Student: What is the target?

Tutor: It is bacterial NAD(+)--rifampin ADP-ribosyltransferase, which inactivates the antibiotic rifampin. The site combines helices bearing hydrophobic and charged side chains with neighbouring loops and strands. Every structure and binding effect we discuss is computed, not measured.

Student: The target sequence is: MTASSEAGPRQFYHGTRADLRPGDLIVAGHASNYGARKQASWVYLTGTLDAAIWGAELAAGEGRERIYIVEPTGPIVDDPNLTDKKFPGNPTQSYRSPEPLRVTGEVSDWRGHPPERLKEMKDHLARLKAQGIEAID

The starting minibinder, 65 residues long, is: QSPAERRREALRAFLRWLRRNFGPPAGARTLLEVLSTEHDLRFSEEDEEIIEEALEAFERGEPPF

The predicted pose of the binder on its target:
């Protein structure tokens, strides 16, 4: 009963390009279920709009960026990341869960990054991947 | 220029770009986290050292390289 009394995000977000409705579930393995889906063990959610916006803007695939308000259906844990070694306490308010997220709404009043900055970002990511900094499937 | 040198330069160029375009360290940290999780980027131990050096400079308000 004490978990809700801790300082945590009051609202969770998930950025994506998927077209979802309130009540829909966001599951690990996502839309990649249309192929040889591999182990996507976690769904990701954040307590900050800024992280969700980046998640949507950098998401692969077609479709406009969308920021959903989400409710976890199971336990959430802090998302491990590179910077936690230096700055403990989850300053980015990033979380993950093995259970689905339920869409409860959509943020309609948000502003993305300037298109030219986003293009520069994607160009840098392409250069990093070309030098071997890339996902293993 | 060796492949390792090209890799380091690409990573440093990216981190300098981040510093110029996302002043507060929290913004840069948020973005690196998104890249680690949503894009499944795999950073080597050397990459992580370069990233940590840049993040320390960001915290001091300094350019990283």
């Amino acid at each position: 009963m004490t978990a809700s009394s801790e300082a945590g995000p009051r609202q969770f977000y998930h950025g994506t390009r998927a077209d979802l409705r309130p009540g829909d579930l966001i599951v690990a393995g996502h839309a990649s279920n249309y192929g040889a889906r591999k182990q996507a063990s976690w769904v990701y959610l954040t307590g900050t709009l800024d992280a969700a916006i980046w998640g949507a803007e950098l998401a692969a695939g077609e479709g406009r960026e969308r920021i959903y308000i989400v409710e976890p259906t199971g336990p959430i844990v802090d998302d491990p990341n590179l910077t936690d070694k230096k700055f403990p306490g989850n300053p980015t308010q990033s979380y993950r869960s093995p259970e689905p997220l339920r869409v409860t709404g959509e943020v309609s009043d948000w502003r993305g990054h300037p298109p030219e900055r986003l293009k520069e970002m994607k160009d840098h990511l392409a250069r990093l991947k070309a030098q071997g900094i890339e996902a293993i499937d | 220029q060796s492949p390792a040198e090209r890799r380091r330069e690409a990573l440093r160029a990216f981190l300098r770009w981040l510093r110029r375009n996302f002043g507060p360290p929290a913004g840069a940290r948020t973005l690196l986290e998104v890249l680690s999780t949503e894009h499944d980027l795999r950073f080597s131990e050397e990459d992580e050292e370069i990233i940590e050096e840049a993040l320390e400079a960001f915290e001091r308000g300094e350019p990283p390289f």

The binder's loop residue Arg42 touches target Ile136 and shares a backbone hydrogen bond with Glu134. Does lysine in its place make the binder stickier?

Tutor: No, it is predicted to be about equally sticky. Lysine keeps the charge and rests against target Glu134 and Ala135. The starting design remains the current lead.

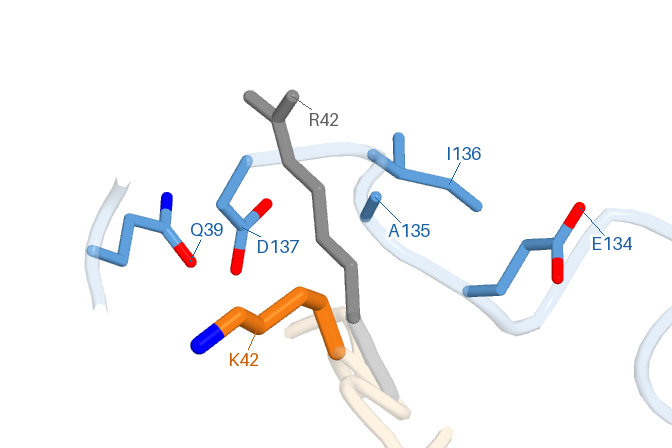
Lysine (orange) in place of Arg42 (gray), with target Glu134, Ala135 and Ile136 (blue). These views use one predicted model apiece and draw its polar contacts as dashes; the text goes by what most predictions agree on, which may be fewer bonds.

Student: Asn21, in the binder's helix 1, hydrogen-bonds through its backbone to target Arg117. Is aspartate there an upgrade?

Tutor: No, the prediction is a sideways move. A new salt bridge to target Arg117 may be offset by repulsion from Glu120.

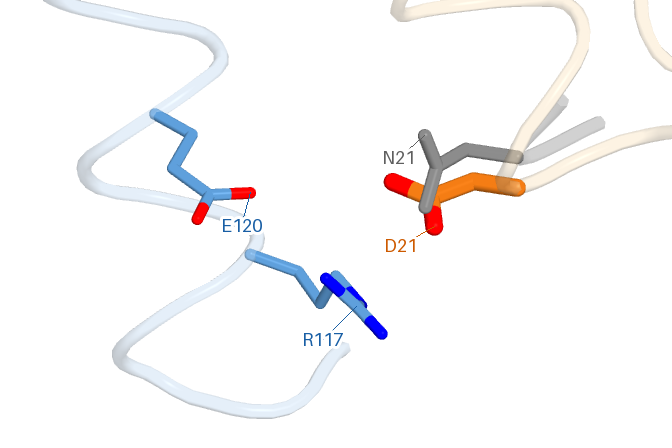
Aspartate in place of Asn21, with target Arg117 and Glu120.

Student: Glu33, in helix 2, hydrogen-bonds to target Asn81, Thr92 and Ser94, near Asp79. Does aspartate there make the binder less effective?

Tutor: No, it is modelled as more effective and becomes the current lead. The shorter side chain hydrogen-bonds to target Thr83 and the backbone of Leu82 and Thr83. Those bonds, and escaping Asp79's like charge, probably help.

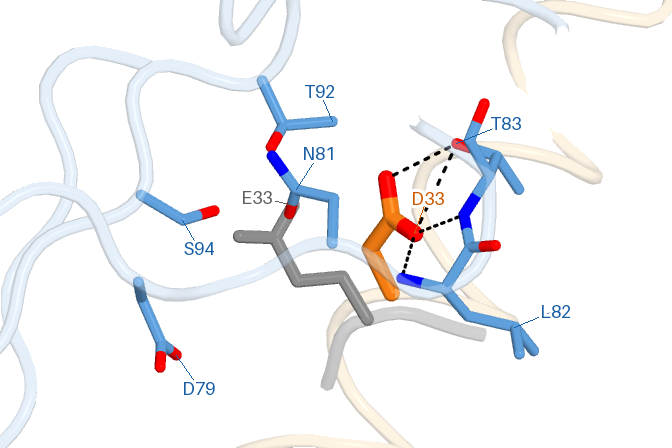
Aspartate in place of Glu33, with target Asp79, Leu82 and Thr83.

Student: Phe14, in helix 1, lies against target Met121, His124 and Leu128. Does isoleucine there weaken or strengthen binding?

Tutor: It greatly weakens predicted binding. Isoleucine reaches the same residues, but perhaps covers them less well than a broad ring.

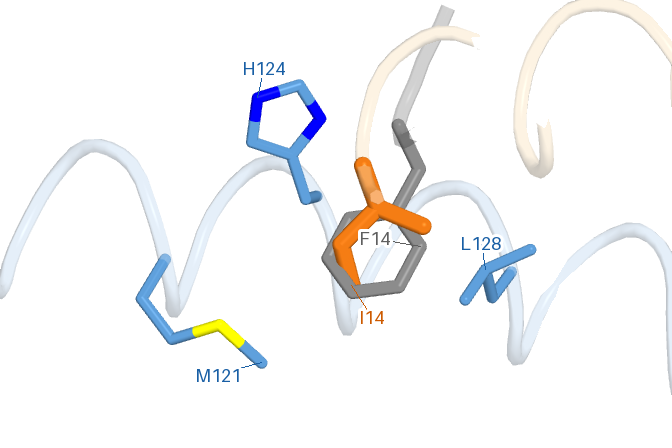
Isoleucine in place of Phe14, with target Met121, His124 and Leu128.

Student: What happens to engagement with glycine in place of that Phe14, plus glutamate in place of helix 2's Arg29, which touches target Thr83 and Phe87?

Tutor: Predicted engagement is far weaker, and no reliable bound arrangement emerges. Glycine removes the ring and may loosen the helix, but the charge reversal could also contribute.

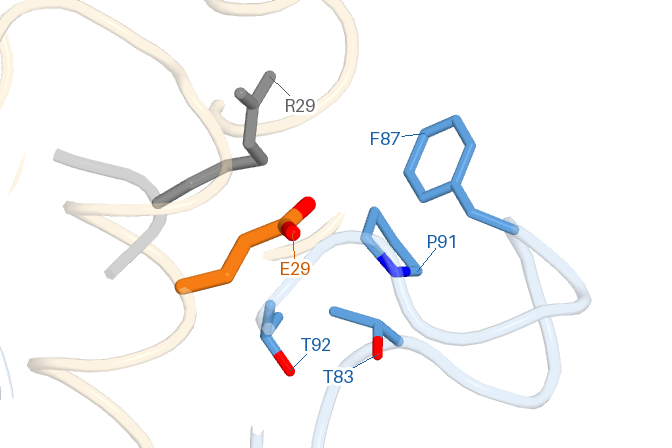
Glutamate in place of Arg29, with target Thr83 and Phe87.

Student: Does affinity fall with tryptophan in place of Phe14 and valine in place of Glu38, a loop residue touching target Tyr44?

Tutor: No, computed affinity rises, making this candidate the current lead. The binder shifts: tryptophan adds target Leu125 to phenylalanine's contacts, and valine meets Leu58. More buried hydrophobic surface is a plausible reason, though neither swap is isolated.

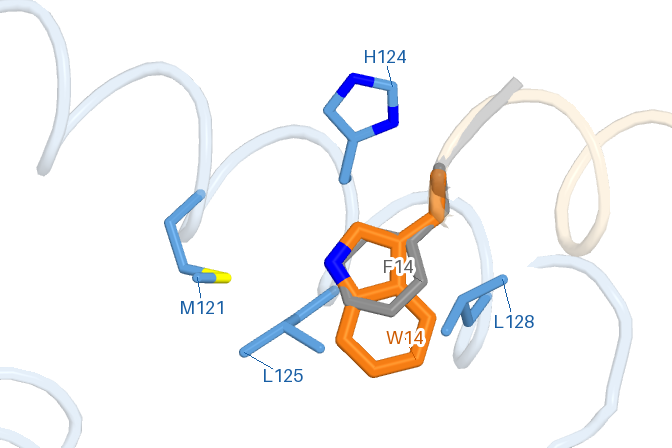
Tryptophan in place of Phe14, with target Met121, His124, Leu125 and Leu128.

Student: Helix 2's Leu32 touches target Thr83, and the binder's Arg42 now touches target Ala135. Does phenylalanine in place of Leu32, with lysine in place of Arg42, make it stickier?

Tutor: No, expect similar stickiness. Phenylalanine meets target Leu82, Pro91 and Thr92, while lysine finds no lasting partner, so gains and losses may cancel.

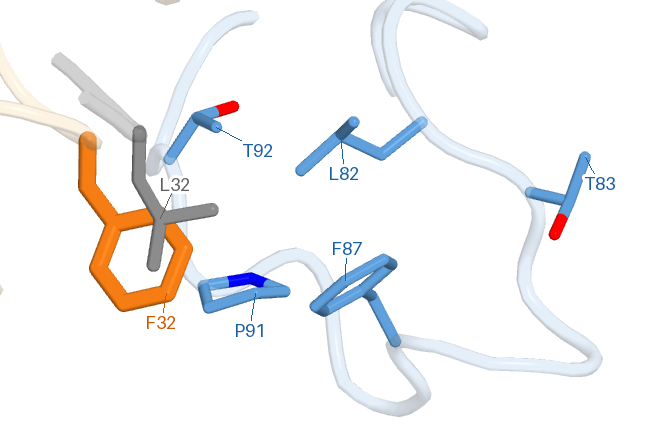
Phenylalanine in place of Leu32, with target Leu82, Pro91 and Thr92.

Student: In helix 1, Arg6 grazes target Gln131 and Leu18 grazes target Met121; the loop's Leu41 contacts target Lys129 and Ile133. Is leucine in place of Arg6, with asparagine in place of both Leu18 and Leu41, an upgrade?

Tutor: No, it is a large predicted downgrade, with the binder's placement uncertain. Making two leucines polar may disrupt the interface or the fold, but no single swap can be blamed.

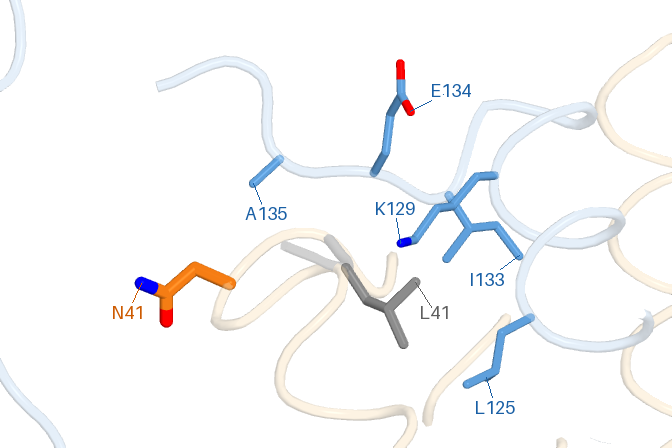
Asparagine in place of Leu41, overlaid on the earlier pose, with target Lys129 and Ile133.

Student: Glu56, in helix 3, forms a salt bridge with target Lys86. Is the binder less effective with aspartate there?

Tutor: No, it is about equally effective in the model. The bridge disappears, suggesting it contributes little.

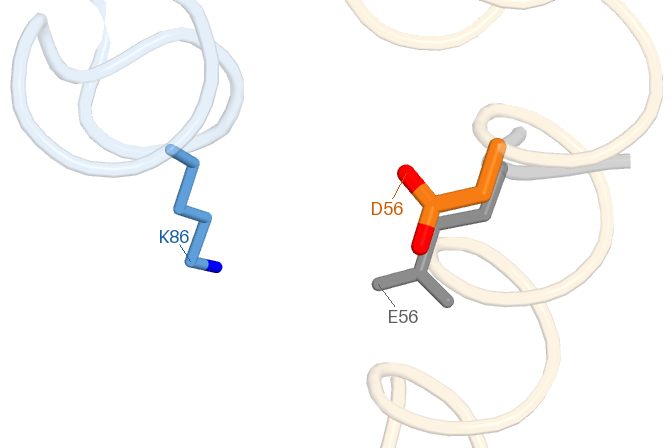
Aspartate in place of Glu56, with target Lys86.

Student: The loop's His39 touches target Tyr44, while helix 3's Glu49 has no stable target contact. Does lysine in place of His39, with arginine in place of Glu49, weaken or strengthen binding?

Tutor: Neither; predicted binding holds steady. Lysine keeps target Tyr44 and bridges to Asp79, while arginine stays unengaged. The cost of shedding water may offset that attraction.

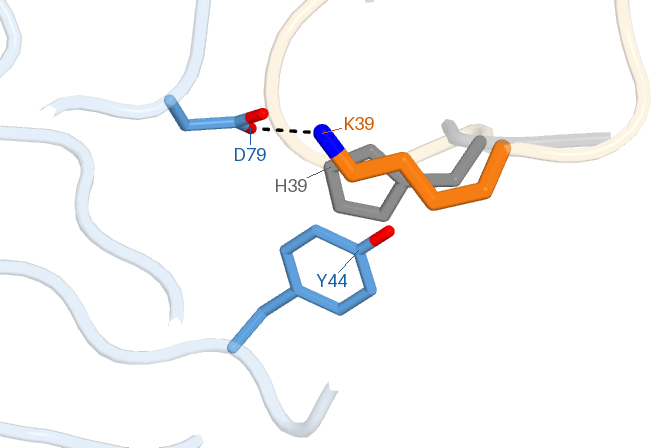
Lysine in place of His39, with target Tyr44 and Asp79.

Student: Helix 2's Leu35 rests on target Leu82, and helix 3's Leu55 on target Phe87. Predict the consequence of phenylalanine in place of Leu35 and alanine in place of Leu55.

Tutor: Expect weaker engagement. Both contacts persist, and phenylalanine's backbone hydrogen-bonds to target Asn81. The contacts don't explain the decline, though the altered sizes may fit less snugly.

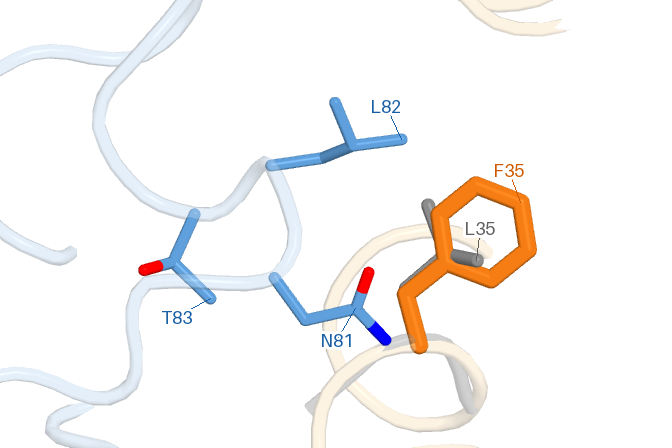
Phenylalanine in place of Leu35, with target Asn81 and Leu82.

Student: Ala10, in helix 1, only brushes target Arg127, Leu128 and Gln131. Does leucine there reduce affinity?

Tutor: No, modelled affinity seems steady. Leucine settles against target Arg127, but contacts lost elsewhere, with Ile133 and Ala135, may balance that.

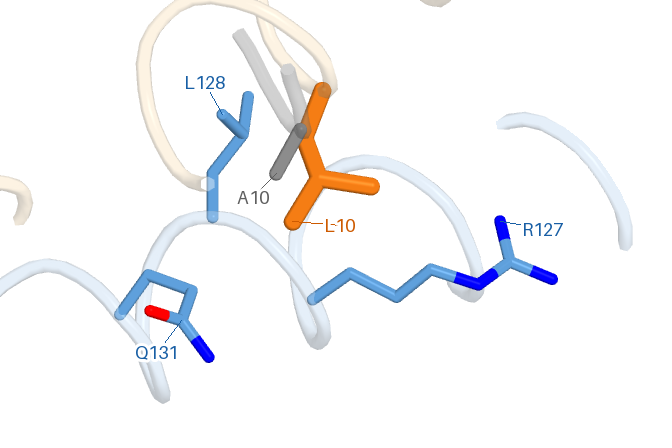
Leucine in place of Ala10, with target Arg127, Leu128 and Gln131.

Student: Take lysine in place of Arg42, beside target Ala135, with tryptophan in place of Glu56, the partner of target Lys86. Is that candidate stickier?

Tutor: No, it computes as about equally sticky. Lysine retains the contact and tryptophan holds none, again suggesting a dispensable bridge.

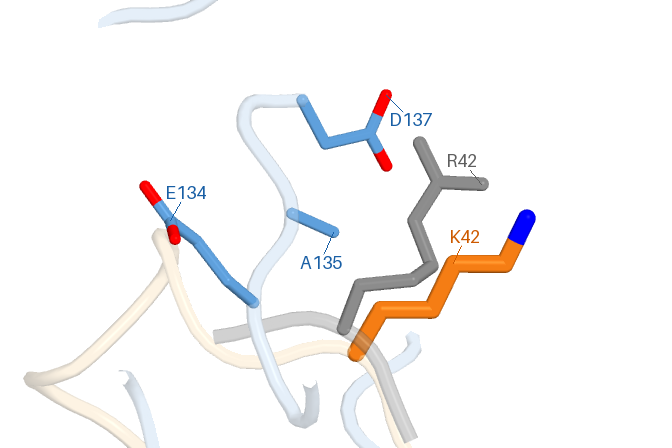
Lysine in place of Arg42, with target Glu134, Ala135 and Asp137.

Student: Helix 1's Phe22 leans on target Trp54 and Arg117, while the binder's Asp33 now touches target Ala51, near Asp50. Is valine in place of Phe22, with tryptophan in place of Asp33, an upgrade?

Tutor: No, it is a predicted downgrade. Valine scarcely reaches target Trp54 and loses Arg117, while tryptophan keeps Ala51. The missing ring at position 22 or the added bulk at 33 could be responsible.

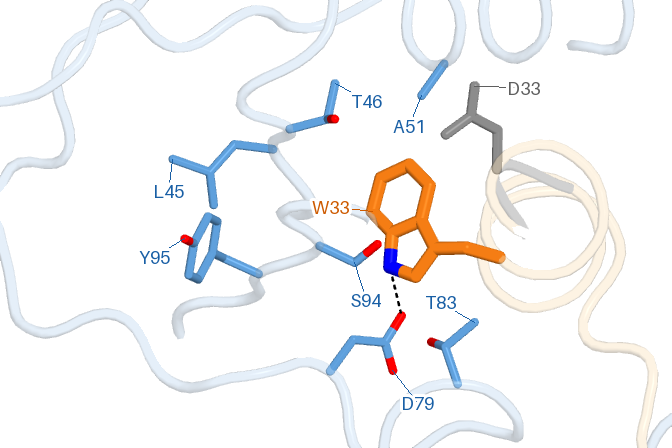
Tryptophan in place of Asp33, the old binder overlaid on the new pose, with target Ala51, Asp79 and Thr83.

Student: Does tyrosine in place of Arg42, which touches target Ala135, render the binder less effective?

Tutor: No, it is predicted to do about equally well. Tyrosine loses touch with target Ala135, so this side chain seems to matter little.

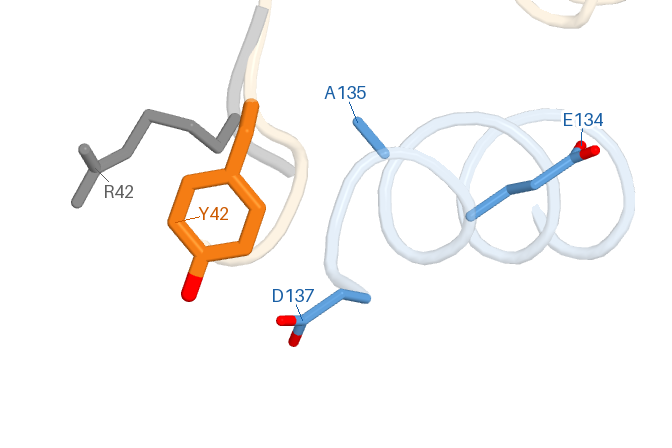
Tyrosine in place of Arg42, with target Glu134, Ala135 and Asp137.

Student: Helix 2's Thr37 touches target Gly55. Does valine there weaken or strengthen binding, together with leucine in place of Ala10, near target Arg127, and lysine in place of His39, beside target Tyr44?

Tutor: It strengthens predicted binding, and this candidate becomes the current lead. Valine contacts target Trp54 and Gly55, leucine meets Arg127, and lysine bridges to Asp79. The latter two swaps bring no gain in earlier candidates, so valine's hydrophobic contact may matter, but the three could also act together.

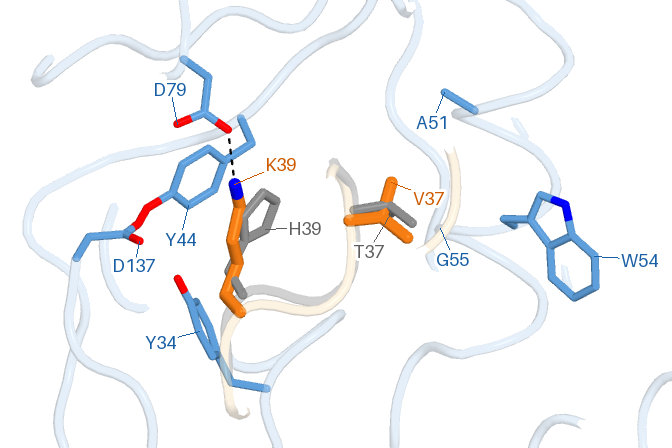
Valine in place of Thr37 and lysine in place of His39, with target Tyr44, Trp54, Gly55 and Asp79.

Student: The binder's Leu32 still rests on target Thr83. What does proline there do to engagement?

Tutor: Expect much weaker engagement. Proline touches target Phe87 and Thr92 instead. It cannot donate a backbone hydrogen bond, so it may distort helix 2.

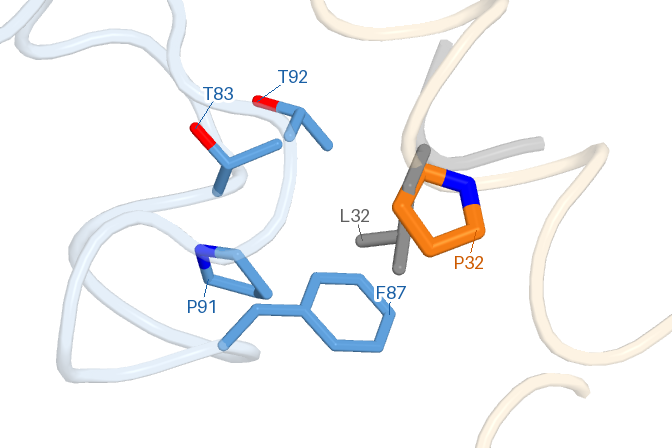
Proline in place of Leu32, with target Thr83, Phe87 and Thr92.

Student: The binder's Arg6 contacts target Gln131, and its Asn21 backbone hydrogen-bonds to target Arg117. Does threonine in place of Arg6, with glutamine in place of Asn21, reduce affinity?

Tutor: No, predicted affinity seems steady. Both contacts survive, and glutamine adds a hydrogen bond to target Arg117, perhaps worth little in competition with water.

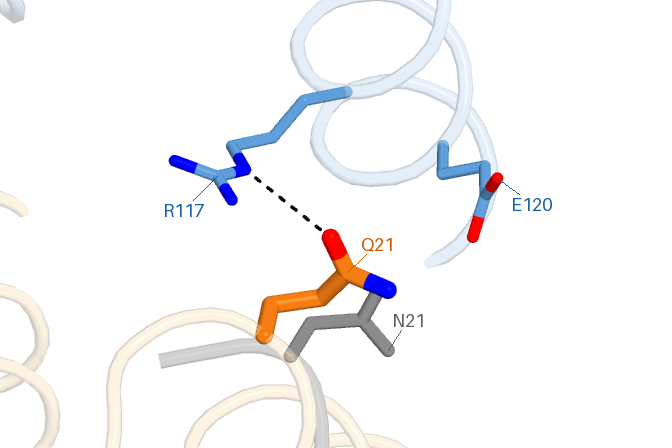
Glutamine in place of Asn21, with target Arg117 and Glu120.

Student: Which design is best overall?

Tutor: The current lead, carrying Leu10, Trp14, Asp33, Val37, Val38 and Lys39. It is predicted to bind far better than the start, with a confidently modelled interface. Its sequence is: QSPAERRRELLRAWLRWLRRNFGPPAGARTLLDVLSVVKDLRFSEEDEEIIEEALEAFERGEPPF

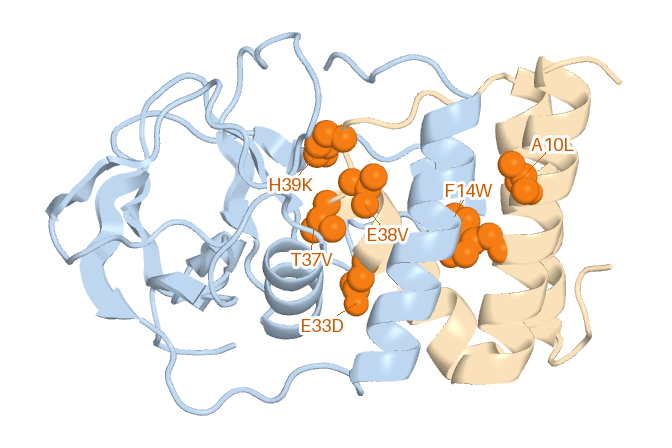
The final complex, target pale blue and binder pale orange, with side chains that differ from the start as orange spheres.

Student: So what does this target want from a binder?

Tutor: The predictions favor a large aromatic at binder position 14, against target Met121, His124, Leu125 and Leu128. The binder's Trp17, Phe22, Val34 and Val37 extend that hydrophobic surface towards target Trp54, while its Leu35 and Leu55 cover target Leu82 and Phe87. Aspartate is favored over glutamate at binder position 33, whereas 42 and 56 tolerate change, and extra salt bridges alone seem to add little.

The predictions argue against losing the ring at 14 or putting proline at 32. Less certainly, because those swaps come in combinations, they disfavor polar residues at 18 and 41, smaller ones at 22 and 55, and bulkier ones at 33 and 35.